# Reading an antibody interface with ThiS

The target is the bacterial sulfur carrier protein ThiS: MVCVKVNGRQETLPENYTITQLLSQKELDASYVVVQLNFEIIERSLLSETILNEGDQLEILKFLGGG

The starting binder is an antibody Fv: VH: QVQLVQSGAEVKKPGSSVKVSCKASGGTSDYYAITWVRQAPGQGLEYLGYIMMVDGYSTYNEKFKGRVTITADKSTSTAYMELSSLRSEDTAVYYCARTDLEKYGENYNTEVWGQGTMVTVSS VL: DVVMTQSPLSLPVTLGQPASISCRSSQSLLDSEGDNYLNWFQQRPGQSPRRLIYKASIRDSGVPDRFSGSGSGTDFTLKISRVEAEDVGVYYCMQTRHGPLTFGQGTKLEIK

Modelled complex:
């Protein structure tokens, strides 16, 4: 289990958890969000291969709704 | 205060294309989307698609099946909507609307609409 | 596509009286966080639409508190507690939960 900060709140996630898996858990469609990992925008094509690590900070910015 | 100013009215022949611009002024951030909506005379509102200004990602209503292209120029804070293969039923006022992105789990955002652009398609 | 159904489509109201507009969606607009992705818009004659309410119940800045939104899931209501002359126009609901974004048919509010 790893601890990450998602929009300022701590969350405990499985090891080897991708950003795509986190968005799916939250019922968010990637087409309606912009994701920043440690203050860098992550390209949509990289969401499924970007693994969340201990201490990561993630900001999910969404348009209109969750998708 | 953010304002959206759209390009002027257009008269087009069937089969041609139209490109409408939407310029945002008065804002300080790229973290917003521009949504395109149209309204035929005497009719309701219809969604066309949107673009995320920060990364240029766009998505479209499948009803238009490749006739709509939405792009942006971040350096001028301007979004564009192009509708091709125009038909008489495309006669409408075309609106852009800016909606600021919000953090997941927060309840605050702002939305501003452009003045509309009349596009008339006739022979 | 999510179908949004408004009622009534025509709403004559006496000045100073309440008005109520219903919007029903063919799918739930509720997300896992408890938010309902339903917006209400006002379009005054000859003007662009203006958002009044987002997430079913949150008023936009500058919207008078006589406007309120309520409902959850598939059934939503816009209420005007006391109709004023400037409230004349067409009111639309719009869902933002499921792509493509879809609007209701509109409700024309008139002073009788």
């Amino acid at each position: 289990m790893v601890c990450v900060k998602v929009n300022g709140r701590q969350e405990t996630l499985p090891e080897n958890y991708t950003i795509t898996q986190l968005l799916s858990q939250k019922e968010l469609d990637a087409s309606y969000v912009v994701v920043q990992l440690n203050f860098e925008i992550i390209e949509r094509s990289l969401l499924s291969e970007t693994i969340l690590n201990e201490g990561d900070q993630l900001e999910i910015l969404k348009f209109l709704g969750g998708g | 205060q953010v304002q959206l100013v759209q390009s002027g009215a257009e008269v087009k022949k069937p089969g041609s294309s139209v490109k409408v611009s939407c310029k945002a002024s008065g804002g300080t951030s790229d973290y917003y989307a521009i949504t395109w909506v149209r309204q035929a005379p005497g009719q309701g509102l219809e969604y066309l698609g949107y673009i995320m200004m920060v990364d240029g990602y766009s998505t479209y209503n499948e009803k238009f099946k490749g006739r709509v292209t939405i792009t942006a120029d971040k350096s001028t804070s301007t979004a564009y909507m192009e509708l091709s293969s125009l038909r008489s039923e495309d006669t409408a006022v075309y609106y852009c609307a800016r909606t600021d992105l919000e953090k997941y789990g927060e309840n605050y955002n702002t939305e501003v609409w452009g003045q509309g652009t009349m596009v008339t398609v006739s022979s | 596509d999510v179908v949004m159904t408004q009622s009534p489509l025509s709403l004559p109201v006496t000045l100073g009286q309440p008005a109520s507009i219903s919007c029903r969606s063919s799918q739930s607009l509720l997300d896992s966080e408890g938010d309902n992705y339903l917006n209400w818009f006002q379009q005054r004659p000859g003007q662009s639409p203006r958002r009044l309410i987002y997430k079913a119940s949150i008023r936009d800045s500058g919207v008078p508190d006589r406007f309120s939104g309520s409902g959850s899931g598939t059934d939503f209501t816009l209420k005007i507690s006391r109709v004023e002359a400037e409230d004349v126009g067409v009111y639309y609901c719009m869902q933002t939960r499921h792509g493509p974004l879809t609007f209701g048919q509109g409700t024309k509010l008139e002073i009788k």

The site centers on the ThiS strand from Glu59 to Lys62 and the following loop, with its hydrophobic Phe63 and Leu64. Ser31, Tyr32 and Val34 adjoin it, along with charged Glu27, Asp29 and Arg44.

Binder residues are marked heavy or light and numbered sequentially along each chain; unmarked residues belong to ThiS. Each step modifies the parent sequence, the best design so far. All structures and outcomes come from computation, not experiment.

## 1. Heavy Y50F

Q: What does removing a hydroxyl from CDR-H2 with heavy Y50F do?

A: Predicted affinity increases, and this becomes the parent sequence. The ring still rests against Tyr32 and Phe63. Its hydrogen bond to the Ser31 backbone disappears, but heavy Tyr57 now bonds to Ser31, perhaps compensating.

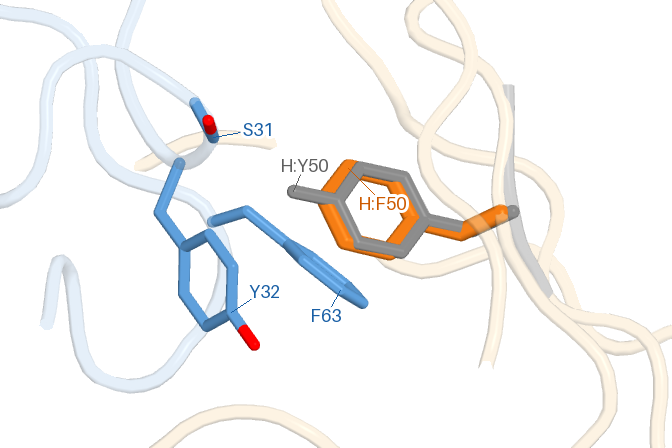
Heavy Y50F beside Ser31, Tyr32 and Phe63, with the old side chain gray, the new orange and the target blue. Only one of the repeated predictions is pictured each time, with dashes for its possible hydrogen bonds; a bond that most other predictions lack is treated as absent in the text.

## 2. Heavy F50W, heavy Y57S

Q: How do heavy F50W and Y57S fare together?

A: They rank far lower and are dropped. Tryptophan adds contact with Ser31, while serine exchanges tyrosine's Ser31 bond and packing for a hydrogen bond to Arg44. Either the added bulk or the lost ring could be responsible.

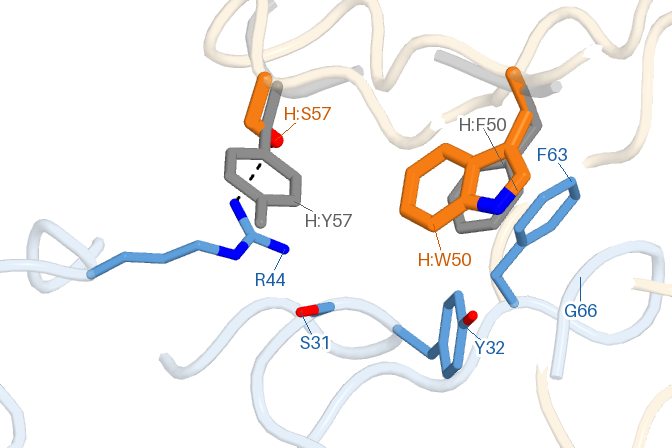
Heavy F50W and Y57S with Ser31, Tyr32, Arg44 and Phe63.

## 3. Heavy L101P

Q: What follows from heavy L101P in CDR-H3?

A: The substitution is computed to be unfavorable, so leucine stays. Leucine touches Val34, Leu61, Lys62 and Phe63, whereas proline reaches only Leu61 and Phe63, probably underfilling this largely hydrophobic patch.

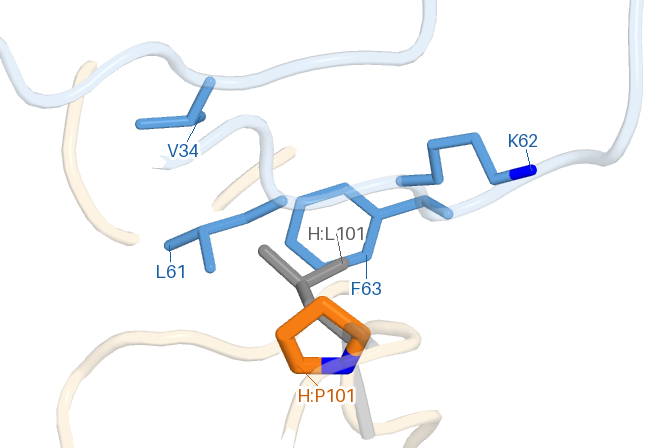
Heavy L101P with Val34, Leu61, Lys62 and Phe63.

## 4. Heavy Y104L, light S32L

Q: What about two leucines, heavy Y104L and light S32L?

A: The pair ranks higher, and both enter the parent sequence. In CDR-L1, leucine lies against Lys26 and Glu27, which serine only grazes. Heavy Leu104 keeps tyrosine's Asn7 contact but loses those with Gly8 and Glu59. The light-chain packing may explain the gain, though neither substitution is tested alone.

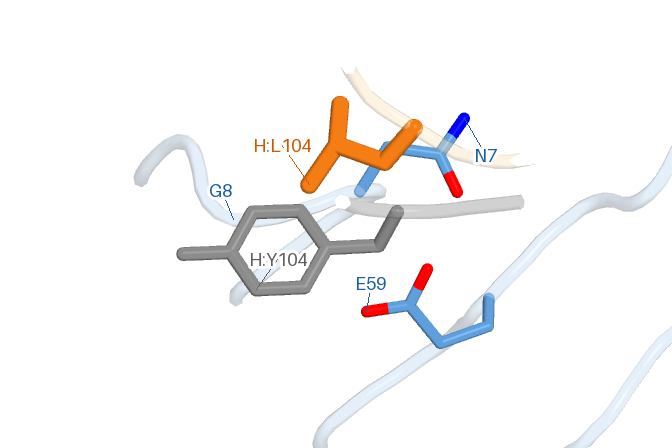
Heavy Y104L with Asn7, Gly8 and Glu59.

## 5. Heavy M52Y, heavy L101Q

Q: Does the site suit the polar groups of heavy M52Y and L101Q?

A: Predicted affinity decreases sharply, and neither is kept. In CDR-H2, tyrosine retains methionine's contacts, adding Val34 and a bond to the Tyr32 backbone. Glutamine loses leucine's Val34 and Lys62 contacts, and heavy Phe50 leaves Phe63. These losses may outweigh the new bond.

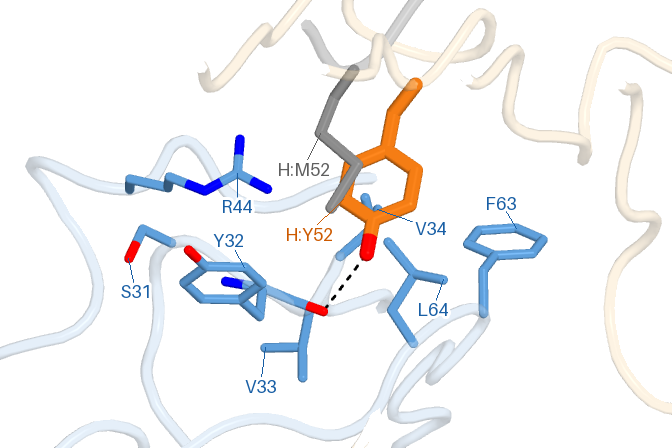
Heavy M52Y with Tyr32, Val33, Val34 and Phe63.

## 6. Heavy T35S, heavy T99E

Q: What happens with heavy T35S in CDR-H1 and T99E in CDR-H3?

A: The variant ranks lower and is set aside. Heavy position 35 stays marginal. Glutamate keeps threonine's Phe63 contact and bonds to the Leu64 and Gly65 backbones, but burying its charge among hydrophobic residues may cost more than those bonds return.

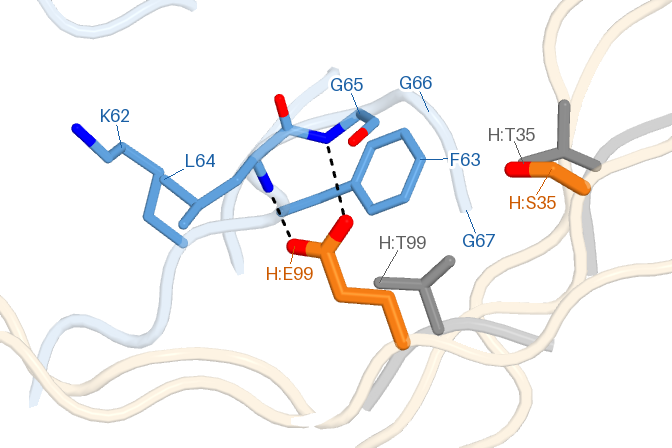
Heavy T35S and T99E beside the stretch from Lys62 to Gly67.

## 7. Heavy F50H, light Y37N

Q: Where do heavy F50H and light Y37N place the design?

A: It ranks about the same, leaving the parent sequence unchanged. Histidine preserves the ring contacts with Tyr32 and Phe63 and bonds to the Ser31 backbone. In CDR-L1, asparagine loses tyrosine's Lys62 bond and only brushes Leu64 and Gly65. The effects may be small or may cancel.

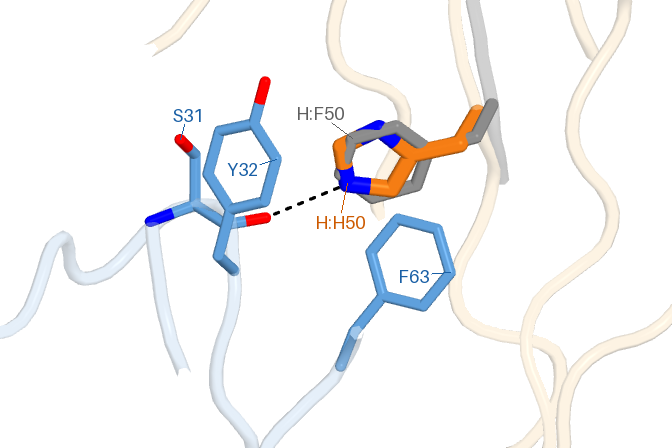
Heavy F50H with Ser31, Tyr32 and Phe63.

## 8. Heavy V54L, heavy L101D

Q: What comes of heavy V54L with heavy L101D?

A: The variant is less likely to bind, by the model, and is dropped. Heavy Leu54 touches Val34 and Ile41, just as valine does. Aspartate bonds to the Lys62 backbone but gives up Val34, and heavy Glu102 loses its own Lys62 bond. Charge probably suits this patch poorly.

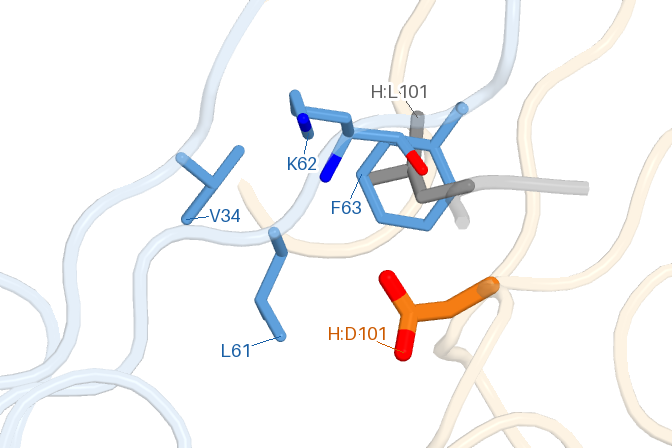
Heavy L101D with Val34, Leu61, Lys62 and Phe63.

## 9. Heavy Y31L, heavy L101Y

Q: Can tyrosine and leucine trade places through heavy Y31L and L101Y?

A: The swap is computed to be strongly unfavorable and is discarded. In CDR-H1, leucine loses tyrosine's Gln36 bond and Ile41 contact. Heavy Tyr101 misses Val34 and Lys62 despite its size, and the binder shifts, suggesting a mismatch in shape.

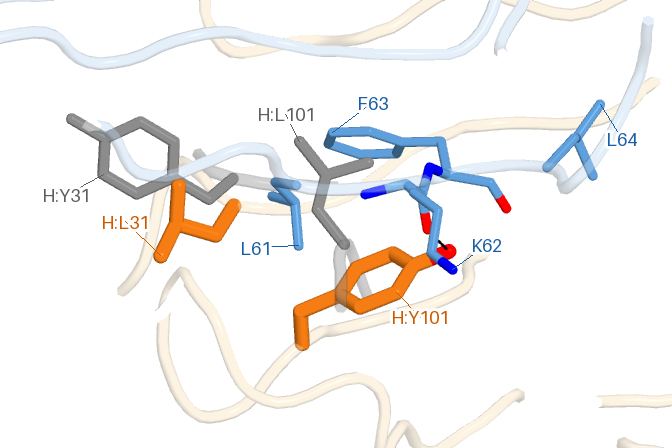
Heavy Y31L and L101Y near Leu61 to Leu64, with the old binder laid onto the new pose.

## 10. Heavy T99E, light Y37V

Q: How does heavy T99E behave alongside light Y37V?

A: Predicted affinity decreases, so the parent sequence stands. Glutamate here simply touches Phe63, as threonine does. Valine loses tyrosine's Lys62 bond and most contact with Leu64 and Gly65. Both variants carrying heavy Glu99 rank lower, which implicates it without isolating it.

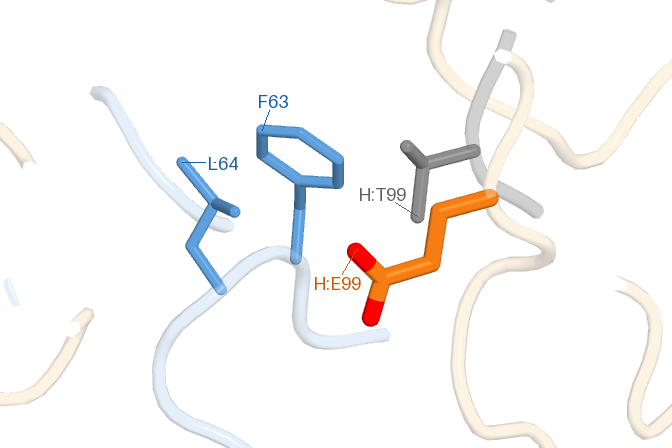
Heavy T99E with Phe63 and Leu64.

## 11. Heavy Y57H, light G99R

Q: What do heavy Y57H and light G99R do together?

A: Predicted affinity increases, and both join the parent sequence. Where glycine in CDR-L3 scarcely reaches Tyr32, arginine lies against it, bonds to Ser31 and forms a salt bridge with Asp29. Histidine keeps tyrosine's Ser31 and Arg44 packing and adds a Ser31 bond. Charge pairing plausibly helps, but the credit belongs to both substitutions.

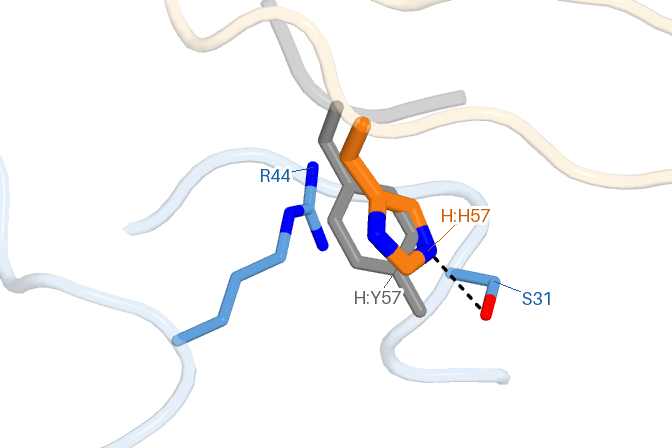
Heavy Y57H with Ser31 and Arg44.

## 12. Heavy F50Y, light T96D

Q: What if heavy F50Y accompanies light T96D in CDR-L3?

A: The pair ranks far lower and is dropped. Tyrosine bonds to the Ser31 backbone but trades Tyr32 for Leu64, and heavy His57 loses its Ser31 bond. Aspartate forfeits threonine's bond to the Leu64 backbone, leaving a possibly costly charge against that leucine.

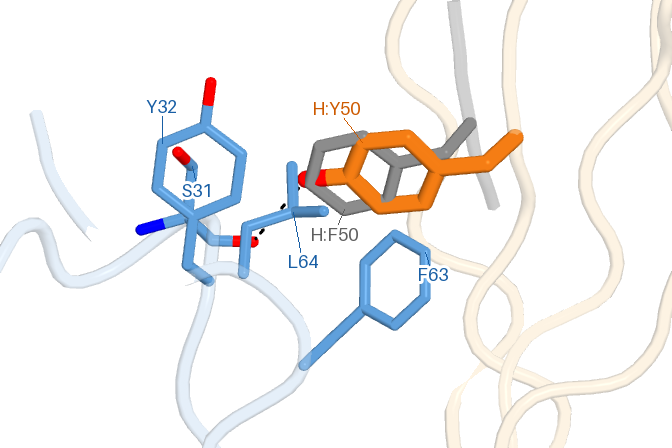
Heavy F50Y with Ser31, Tyr32, Phe63 and Leu64.

## 13. Heavy F50I, heavy L101I

Q: How do the isoleucines of heavy F50I and L101I compare?

A: The variant is much less likely to bind, by the model, and is not kept. Heavy Ile50 loses steady contact with Tyr32 and Phe63, and heavy Ile101 retains only Leu61. Hydrophobicity without matching shape appears insufficient.

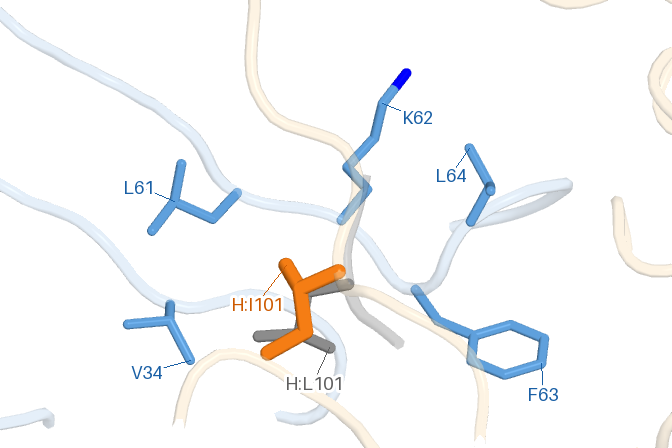
Heavy L101I with Val34, Leu61, Lys62 and Phe63.

## 14. Heavy F50L, heavy H57E

Q: What results from heavy F50L and H57E?

A: Predicted affinity decreases steeply, and both are discarded. Leucine still touches Tyr32 and Phe63, but glutamate loses histidine's hold on Ser31. The binder shifts and the salt bridge from heavy Asp55 to Arg44 breaks, suggesting a wider disturbance of CDR-H2.

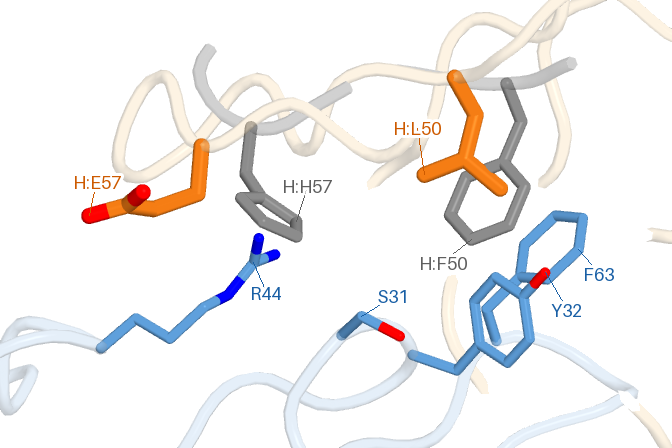
Heavy F50L and H57E with Ser31, Tyr32, Arg44 and Phe63.

## 15. Heavy F50Y, light L32I

Q: How does heavy F50Y fare with light L32I?

A: The combination is computed to be highly unfavorable and is set aside. Tyrosine keeps Phe63 but loses Tyr32, while isoleucine keeps Glu27 but loses Lys26. Step 1 suggests that the hydroxyl contributes to the drop.

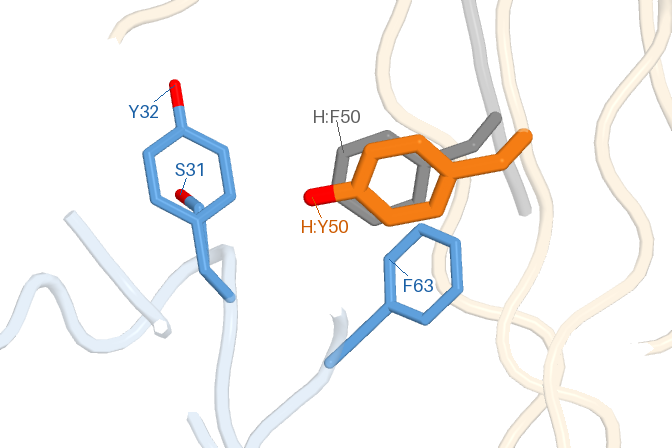
Heavy F50Y with Ser31, Tyr32 and Phe63.

## 16. Light R97G

Q: What does removing a CDR-L3 side chain with light R97G do?

A: The design ranks lower, so arginine stays. Glycine makes neither the salt bridge to Glu27 nor the bond to the Gly67 backbone, and these losses likely explain the result.

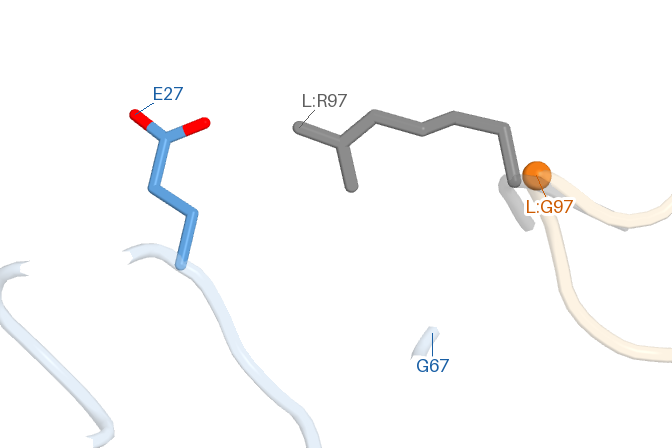
Light R97G with Glu27 and Gly67.

## 17. Heavy E102F

Q: What happens when heavy E102F replaces a charge with a ring?

A: Predicted affinity is essentially unchanged, and glutamate is retained. Phenylalanine adds contact with Leu64, but both residues make the same backbone-to-backbone bond with Lys62, which may explain the tolerance.

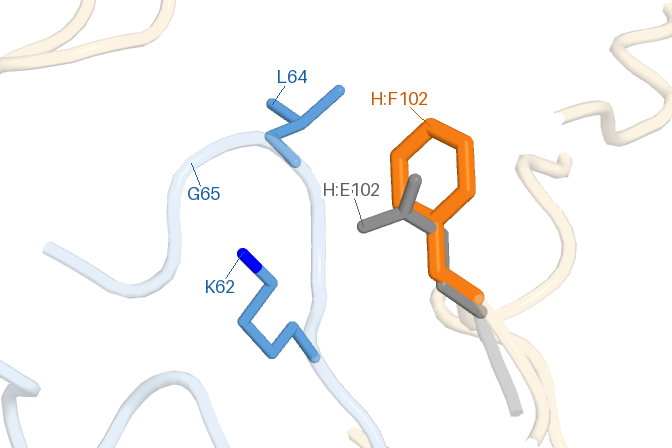
Heavy E102F with Lys62, Leu64 and Gly65.

## 18. Heavy E102Q, light R97N

Q: What about neutral amides, through heavy E102Q and light R97N?

A: They rank lower and are dropped. Glutamine preserves the Lys62 backbone bond. Asparagine bonds to the Gly66 and Gly67 backbones but lacks arginine's Glu27 salt bridge, the likelier cost given step 16.

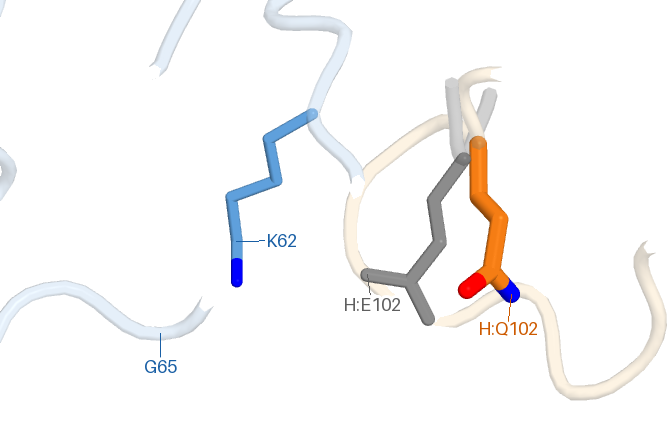
Heavy E102Q with Lys62 and Gly65.

## What ThiS wants from a binder

The best design ranks far above the start and carries heavy Y50F, Y57H and Y104L with light S32L and G99R: VH: QVQLVQSGAEVKKPGSSVKVSCKASGGTSDYYAITWVRQAPGQGLEYLGFIMMVDGHSTYNEKFKGRVTITADKSTSTAYMELSSLRSEDTAVYYCARTDLEKLGENYNTEVWGQGTMVTVSS VL: DVVMTQSPLSLPVTLGQPASISCRSSQSLLDLEGDNYLNWFQQRPGQSPRRLIYKASIRDSGVPDRFSGSGSGTDFTLKISRVEAEDVGVYYCMQTRHRPLTFGQGTKLEIK

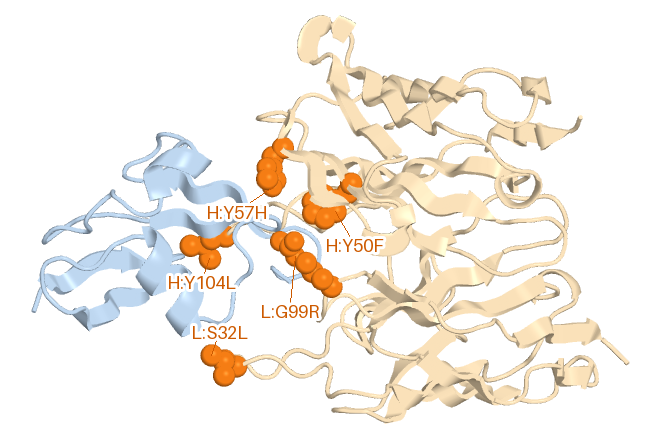
The final complex, with ThiS pale blue, the binder pale orange and side chains that differ from the start as orange spheres.

The predictions favor a closely fitted hydrophobic center around Phe63. At heavy position 50 they prefer a compact ring against Tyr32 and Phe63: phenylalanine, with histidine tolerated in one pairing. At heavy 101 they prefer leucine, which reaches Val34 as well. Every variant replacing it ranks lower, although only proline is tested alone.

Around that center, the predictions favor light Arg97 and Arg99 facing Glu27 and Asp29, light Leu32 against Lys26 and Glu27, and heavy His57 at Ser31. Of these, only light Arg97 is examined in isolation. The modelled interface also retains heavy Tyr31 at Gln36, heavy Asp55 at Arg44 and light Thr96 at Leu64, while heavy 102 bonds through its backbone and tolerates phenylalanine.

The predictions disfavor tyrosine at heavy 50 and, on evidence from paired substitutions, tryptophan or aliphatic residues there and acidic residues at heavy 99, heavy 101 or light 96. They generally favor preserving the central packing over adding hydrogen bonds at its expense.